# Mutating a nanobody against SdhE

The target was the FAD assembly factor SdhE from Alphaproteobacteria.

Target sequence: MTGTKRSSEGLDAHRRKLLFRSWHRGMREMDLILGTFADAEIGTLTADEIDQYERLLDIVDTEFLPLVTGERPVPAEIDCAVLQKILASRRTMTF

Starting nanobody, numbered sequentially along the chain: DVQLVESGGGLVQPGGSLRLSCAASESIISRKSMAWYRQGPGEQRELVAVIWPDDDTNYADSVKGRFTISRDNAKNMVYLLMSNLRPEDTAVYYCNRLLRGPWGQGTQVTVSS

A model of the two together, with the target as the first chain:
């Protein structure tokens, strides 16, 4: 599955770019995890949280996926409010 | 390398039930994200169900309420209990880690009257 289930109306350009990036990682499982998170949250994240999310999206999928699944502990240097929100969003993930 | 072997498929009538099993060659299922996928004729392989390291679960909308993923860490097994099967559930079913490794041969499920 490749694609948002939300409208991008009302999102500024930065949030629209991150929403697109969330769904277009190139790894289906990562697209689902990040895309469903972004569908729900991208419009309500604060400016600081958007900057956090952008930095997280720069992590390559092979490193990031085991962190977001909970299989590997999160290093202190990347543990942030947005990452905790991503981990929590799994409980309501749909596909 | 770790091998995952699917079994339990077969021919079943609509409304029927099957339990699929996924055996791992090593103790790798505990505390991992495990998933079932399926691939229908001429279709892309699609994610069906996930069980997370904390045993929380998620399902594709098309199977929610009918399928249950579970695991037995002591036996190194993952299961998919399928109930109220429909013809559209016909597919080859595969298990894998969510951080995908090599695919097994899968197990065929055919739902037909």
């Amino acid at each position: 599955m490749t694609g948002t289930k939300r409208s991008s109306e009302g999102l500024d350009a930065h949030r629209r770019k991150l929403l697109f990036r969330s769904w277009h990682r190139g790894m289906r499982e990562m697209d689902l995890i990040l895309g469903t998170f972004a569908d729900a949250e991208i419009g309500t994240l604060t400016a600081d949280e958007i900057d956090q999310y952008e930095r997280l999206l720069d992590i390559v999928d092979t490193e990031f996926l085991p962190l977001v699944t909970g299989e590997r502990p999160v290093p202190a240097e990347i543990d942030c409010a947005v990452l905790q929100k991503i981990l929590a969003s799994r409980r309501t993930m749909t596909f | 390398d770790v091998q995952l072997v699917e079994s339990g498929g077969g021919l079943v009538q609509p409304g029927g039930s099957l339990r699929l099993s996924c055996a791992a060659s090593e103790s790798i299922i505990s505390r991992k994200s495990m998933a079932w996928y399926r691939q229908g004729p001429g279709e892309q392989r699609e994610l069906v169900a996930v069980i997370w390291p904390d045993d929380d679960t998620n399902y594709a909308d098309s199977v929610k309420g009918r399928f249950t993923i579970s695991r037995d860490n002591a036996k190194n097994m993952v299961y998919l209990l399928m109930s109220n099967l429909r013809p559209e559930d016909t597919a080859v079913y595969y298990c894998n880690r969510l951080l995908r490794g090599p695919w097994g041969q899968g197990t065929q499920v055919t739902v037909s009257s």

All structures and effects described here came from computation, not from experiment.

## 1. P53S

Binder P53, in CDR2, rested against target T69, G70 and E71. Replacing it with serine had a negative predicted effect. S53 hydrogen-bonded to the T69 backbone and still touched G70, but no longer reached E71. Binder S33 also traded one of its hydrogen bonds to E71 for one to T69. The new polar contacts apparently did not make up for the surface that proline had covered.

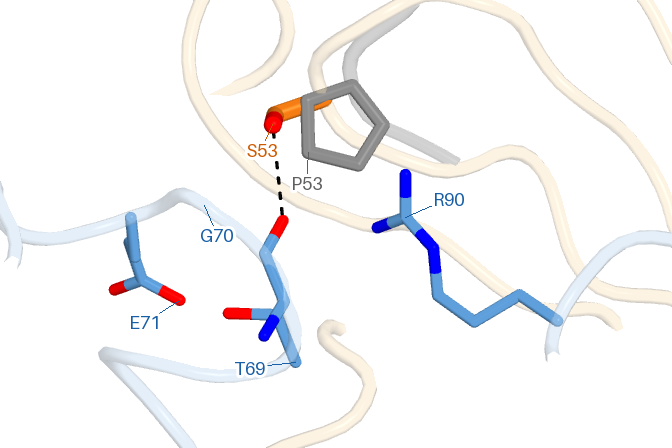
P53S beside target T69, G70, E71 and R90, with the old side chain in gray, the new one in orange and target residues in blue. Throughout, dashed lines are the polar contacts of just the one model drawn; the description keeps to bonds found in a majority of the models.

## 2. S33L + Y59F

In CDR1, binder S33 hydrogen-bonded to target E71 through both backbone and side chain, while Y59 in CDR2 only grazed target F95. The predicted effect of the pair was negative. L33 kept the backbone bond and leaned on target T69, and F59 remained peripheral. Losing the serine hydroxyl may have mattered, but the salt bridge from binder R100 to target E29 also disappeared, and neither mutation was tested alone.

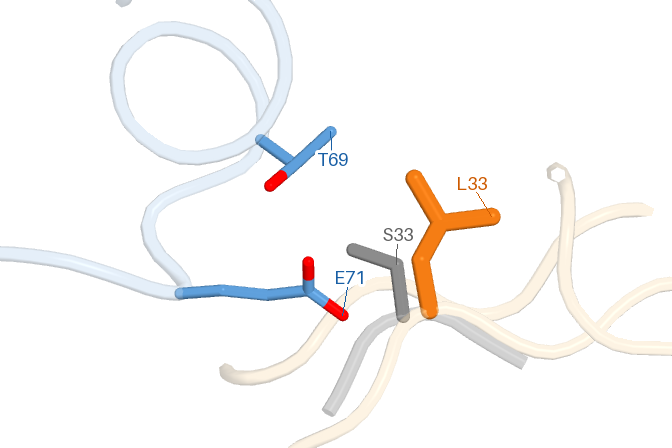
S33L with target T69 and E71.

## 3. D54S + L99M

Binder D54 in CDR2 formed a salt bridge with target R90, and L99 in CDR3 lay against target L65 and P66. Together, the mutations had a negative predicted effect. S54 scarcely reached R90, and M99 retained only L65. The missing charge pair was a plausible cause, although the methionine could have contributed.

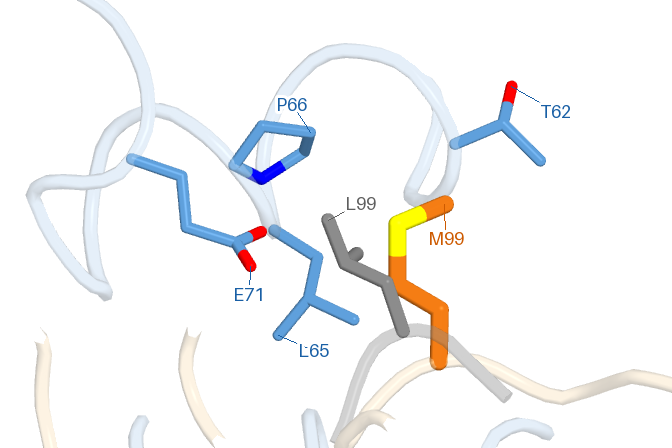
L99M with target T62, L65, P66 and E71.

## 4. K32H + W52E

Binder K32 in CDR1 touched target E71, and W52 in CDR2 spanned target I33, T69, R90 and M93. The predicted effect was strongly negative, and the complex could not be modelled reliably. A small, charged glutamate probably made a poor substitute for a broad ring among largely nonpolar contacts, though the histidine's share was unknown.

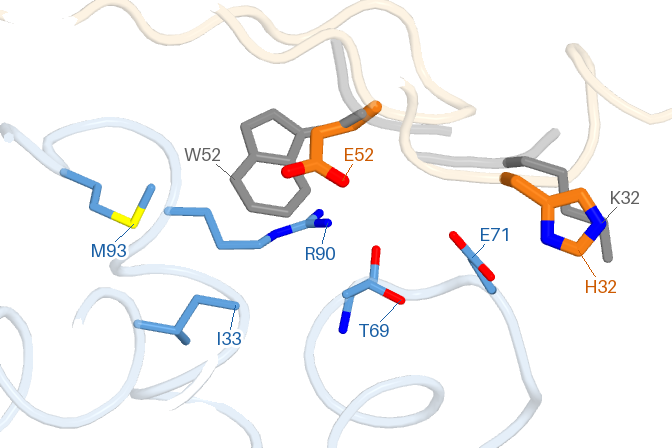
K32H + W52E laid onto the earlier design's pose, with target I33, T69, E71, R90 and M93.

## 5. L99N

This mutant put a polar amide in place of binder L99, which contacted target L65 and P66. The predicted effect was neutral. N99 touched target E29 instead, and neighbouring binder R100 switched its salt bridge from E29 to target E71. The leucine's hydrophobic contacts thus seemed dispensable.

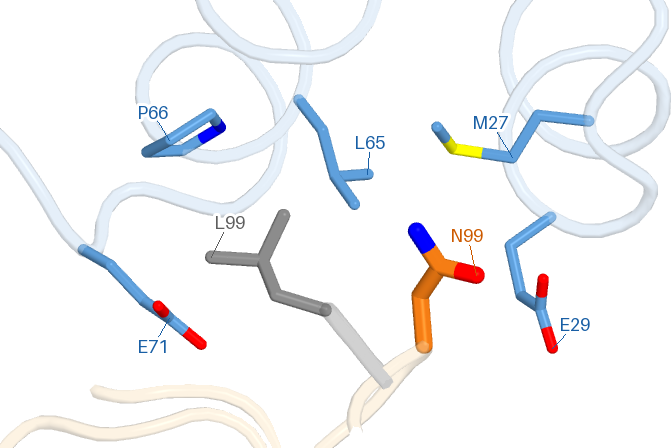
L99N with target M27, E29, L65, P66 and E71.

## 6. R97L

Binder R97 in CDR3 was salt-bridged to target E71. Leucine there made little predicted difference. L97 found no lasting partner, and binder K32 and S33 also let go of E71. Elsewhere, binder D56 gained a salt bridge to target R90, and binder N58 settled against target M93 and F95. These CDR2 gains may have offset the losses.

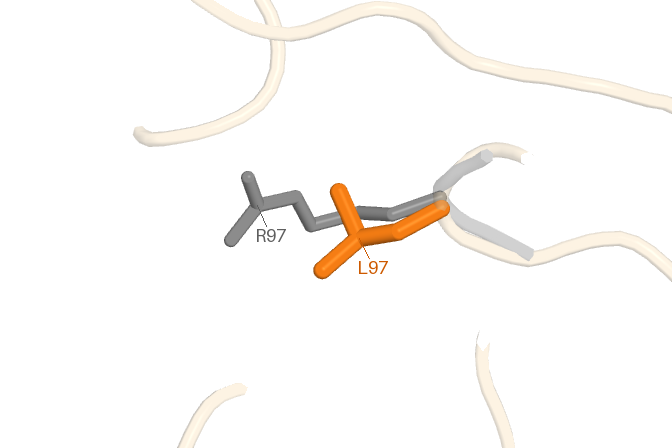
R97L, with the old binder laid onto the new pose and no target residue close enough to be drawn.

## 7. S33D

Here an acid replaced binder S33, the hydrogen-bond partner of target E71. A large negative effect was predicted, with no dependable binding arrangement. Aspartate would bring a negative charge close to the glutamate and could not normally donate a side-chain hydrogen bond, so repulsion was a likely explanation.

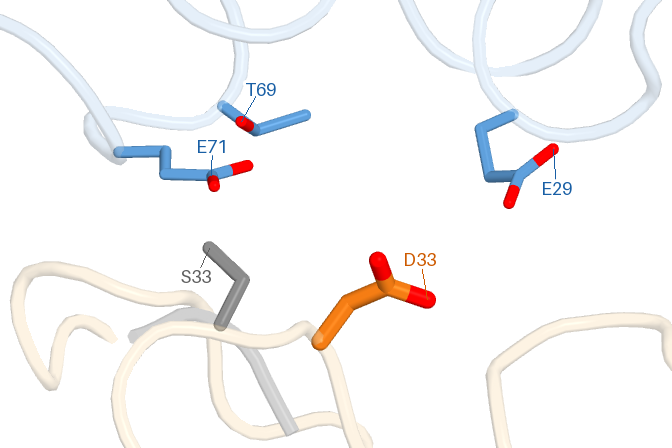
S33D with target E29, T69 and E71.

## 8. V50D

Binder V50 in CDR2 lay against the target's last residue, F95, as did framework residues L47 and A60. For aspartate, the predicted effect was negative, and the binder's placement became uncertain. A carboxylate in this nonpolar patch would presumably have to shed water without gaining a partner.

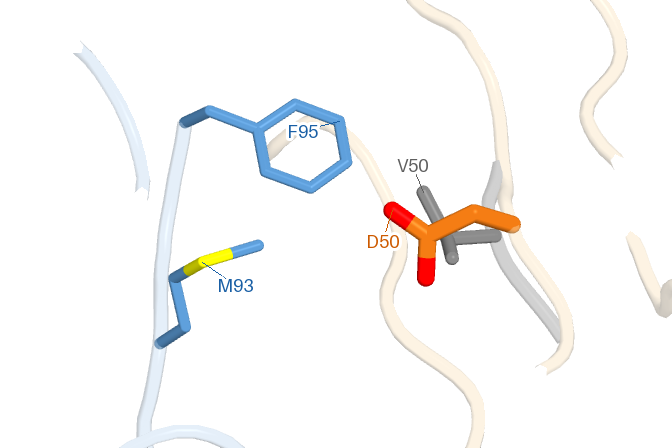
V50D laid onto the earlier design's pose, with target M93 and F95.

## 9. W52M

Binder W52, which covered target I33, T69, R90 and M93, was this time mutated alone. The predicted effect was strongly negative, and no trustworthy model of the complex emerged. Because methionine is also hydrophobic, the result suggested that the site needed the size and flat shape of tryptophan.

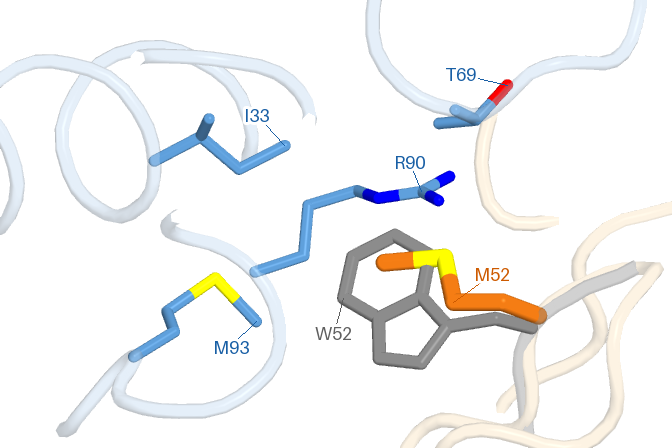
W52M with target I33, T69, R90 and M93.

## 10. N58W + L98K

Binder N58 in CDR2 hydrogen-bonded to the backbone of target R90 and M93, while L98 in CDR3 rested on target E29. This combination had a large negative predicted effect and left the binding mode unresolved. Tryptophan could not have reproduced the amide's bonds and may have crowded the target's tail. Lysine might have paired with E29, but its own effect could not be separated.

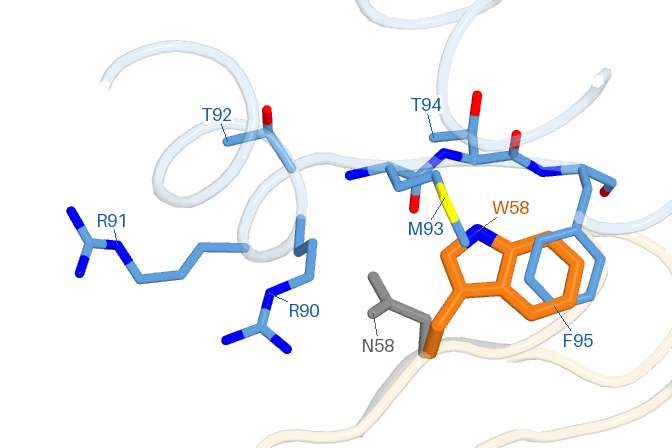
N58W laid onto the earlier design's pose, with target residues R90 through F95.

## 11. P53I

Isoleucine was tried in place of binder P53, against target T69, G70 and E71. The predicted effect was negligible. I53 touched only G70, while binder S33 moved against T69 and lost its side-chain bond to E71. Proline was evidently replaceable, and isoleucine's greater nonpolar bulk may explain why it fared better than serine.

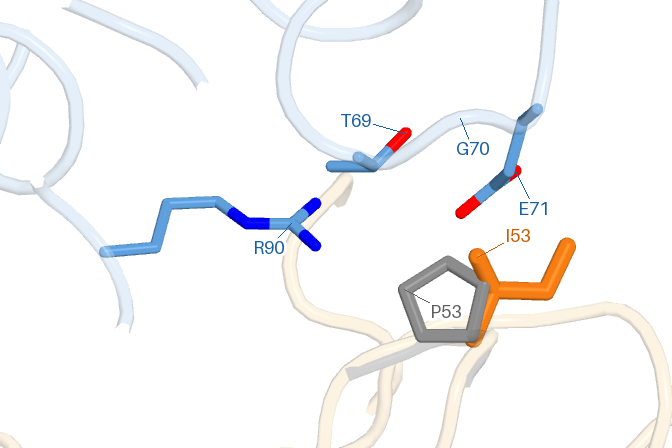
P53I with target T69, G70, E71 and R90.

## 12. L99G

This mutation removed the side chain of binder L99, which lay on target L65 and P66. Its predicted effect was positive, and the mutant became the best design so far. G99 only brushed target M27, E29 and L65. Binder R100 switched from target E29 to E71, and binder N58 gained contact with target F95. Both shifts had also accompanied the neutral L99N, so the contacts did not explain the gain. Glycine may have let CDR3 adopt a less strained shape.

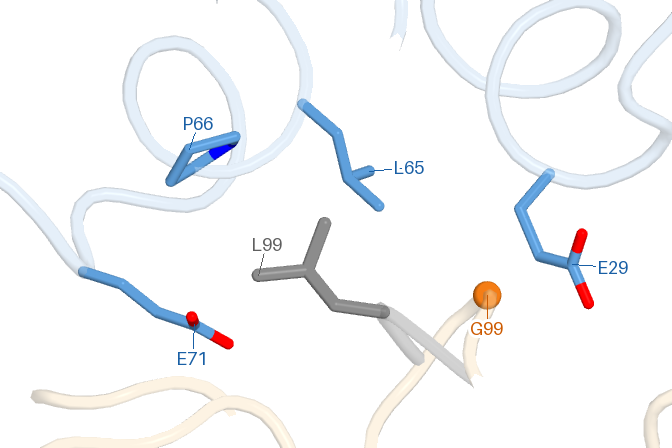
L99G with target E29, L65, P66 and E71.

## 13. W52F + P53R

With G99 carried forward, two CDR2 neighbours were mutated: W52, on target I33, T69, R90 and M93, and P53, on target T69, G70 and E71. The predicted effect was strongly negative, and no convincing complex was obtained. The smaller phenylalanine ring may have underfilled the site, or the arginine may have been repelled by target R90.

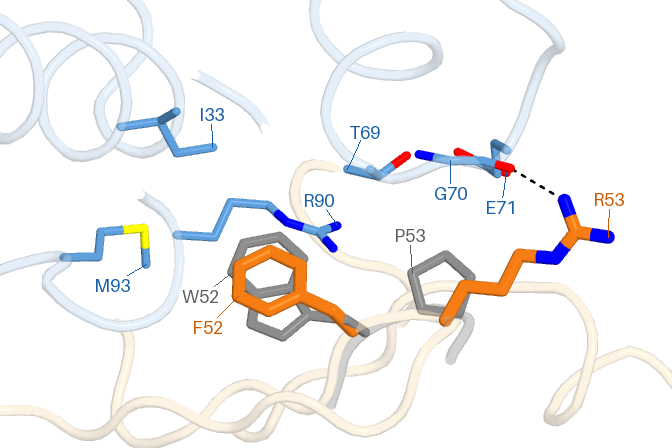
W52F + P53R with target I33, T69, G70, E71, R90 and M93.

## 14. P53V + D56N

Binder P53 contacted target T69 through E71, and D56, also in CDR2, formed a salt bridge with target R91 in the best design so far. The pair's predicted effect was negative. V53 touched only G70, and N56 had little contact with R91. Giving up the salt bridge with nothing in its place may have been costly, but valine's reduced coverage could also have been responsible.

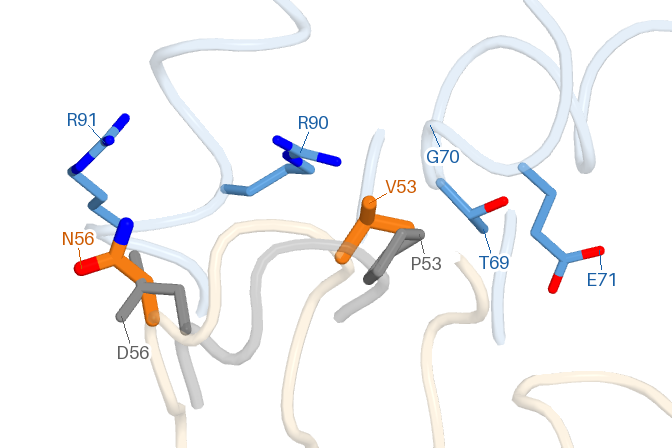
P53V + D56N with target T69, G70, E71, R90 and R91.

## 15. S33D + Y59R

In the best design so far, binder S33 touched target T69 and bonded to E71 through its backbone, while binder Y59 lay at the edge of target F95. The predicted effect was again strongly negative, with the docking left in doubt. S33D alone had done much the same to the starting design, so an acid near E71 probably sufficed. Little could be concluded about R59.

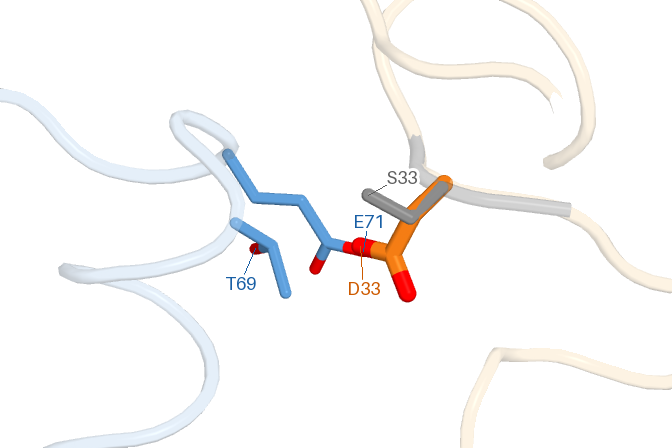
S33D laid onto the earlier design's pose, with target T69 and E71.

## 16. R100Q

Binder R100 in CDR3 now formed its salt bridge with target E71. Exchanging it for glutamine was neutral in the prediction. Q100 lost the bridge and merely skimmed target L65. The charge pair seemed to add little, perhaps because binder R97 also served E71.

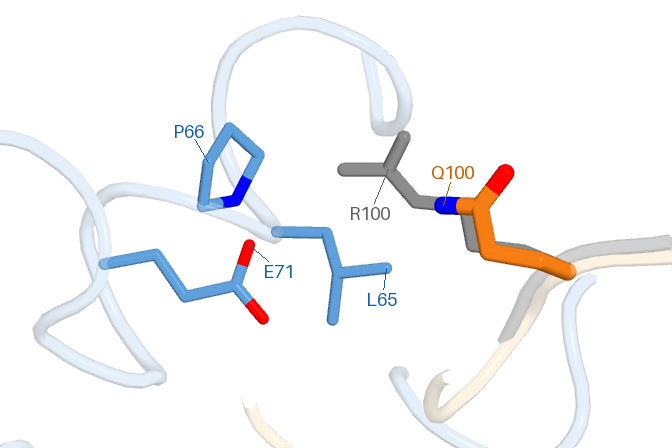
R100Q with target L65, P66 and E71.

## 17. K32L + P53Y

Binder K32 touched target E71, and binder P53 lay along target T69, G70 and E71. The predicted effect was positive, making this the best design so far. L32 kept the E71 contact, while Y53 covered T69 and G70 and extended to target R90. Binder S33 exchanged its backbone bond to E71 for a bond to the T69 backbone, and binder R100 settled on target L65 and P66. An aromatic ring against arginine is often favorable, but the gain could not be assigned to either mutation alone.

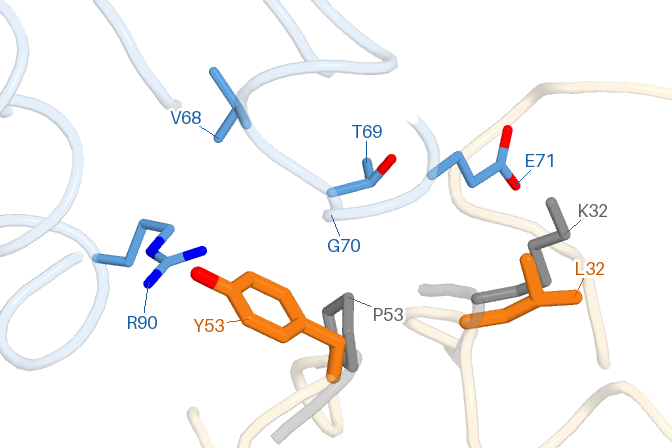
K32L + P53Y with target V68, T69, G70, E71 and R90.

## 18. D56I

In the design carrying L32, Y53 and G99, binder D56 lay against target R91 and formed a salt bridge with it. Isoleucine had a positive predicted effect and was carried forward. I56 rested against both R90 and R91, while binder N58 gained contact with target M93 and lost a bond to the R91 backbone. Arginine has a long hydrocarbon stem, and covering it was probably worth more than the charge pair. The earlier N56 had offered neither charge nor a comparable nonpolar surface.

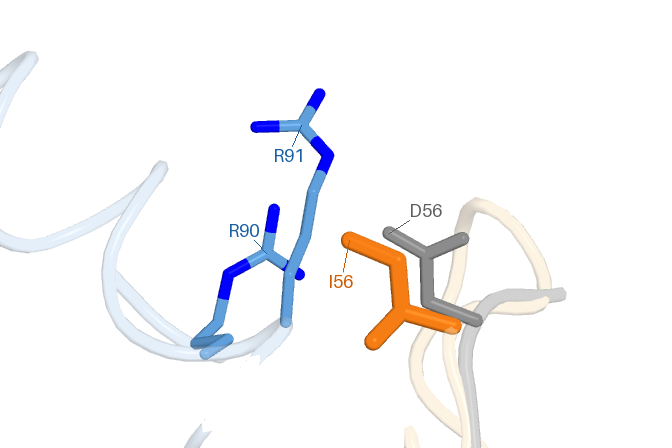
D56I with target R90 and R91.

## 19. L98E

Binder L98 in CDR3 rested against target E29. With glutamate there, the predicted effect was strongly negative, and the binder could not be placed with confidence. The mutation probably replaced a nonpolar contact with repulsion between two acids.

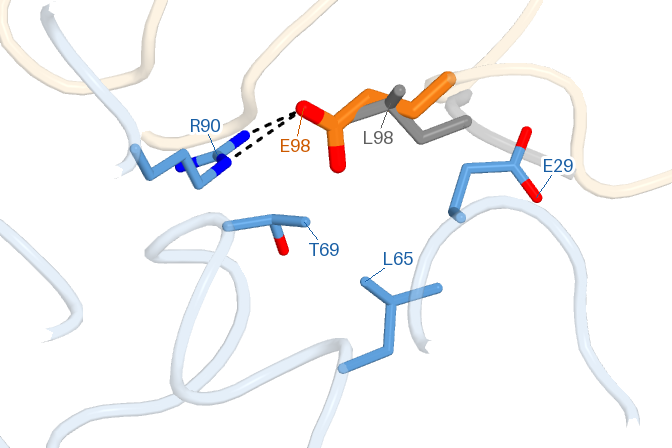
L98E with target E29, L65, T69 and R90.

## What SdhE wants from a binder

The best design overall was mutant 18, which carried K32L + P53Y + D56I + L99G. Its interface was modelled with confidence, and its predicted binding was far better than that of the starting design.

Final sequence: DVQLVESGGGLVQPGGSLRLSCAASESIISRLSMAWYRQGPGEQRELVAVIWYDDITNYADSVKGRFTISRDNAKNMVYLLMSNLRPEDTAVYYCNRLGRGPWGQGTQVTVSS

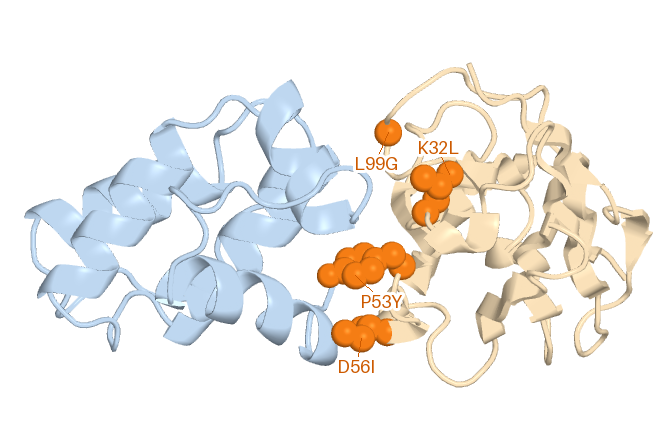
The final complex, with the target in pale blue, the binder in pale orange and the side chains that differ from the start as orange spheres.

The predictions favored an interface centred on CDR2. Binder position 52 called for tryptophan, which in the final model covered target I33, V68, T69, R90 and M93. Around target R90 and R91, the favored design combined a nonpolar side chain at binder 56, an acid at 54 and tyrosine at 53, the last introduced together with L32. Binder N58 supplied an amide for the backbone of the target's tail, and binder L47, V50 and A60 gave target F95 a nonpolar seat.

On the target's acidic side, the models favored a small, neutral hydrogen-bonding residue at binder 33, leucine at 98 and glycine at 99, with binder Y37 bonded to target E29. The salt bridges from binder R97 and R100 could each be removed with little predicted cost.

The predictions argued against smaller substitutes for W52, an acid at binder 50 beside target F95, and acids at binder 33 or 98, where they would face target E71 or E29.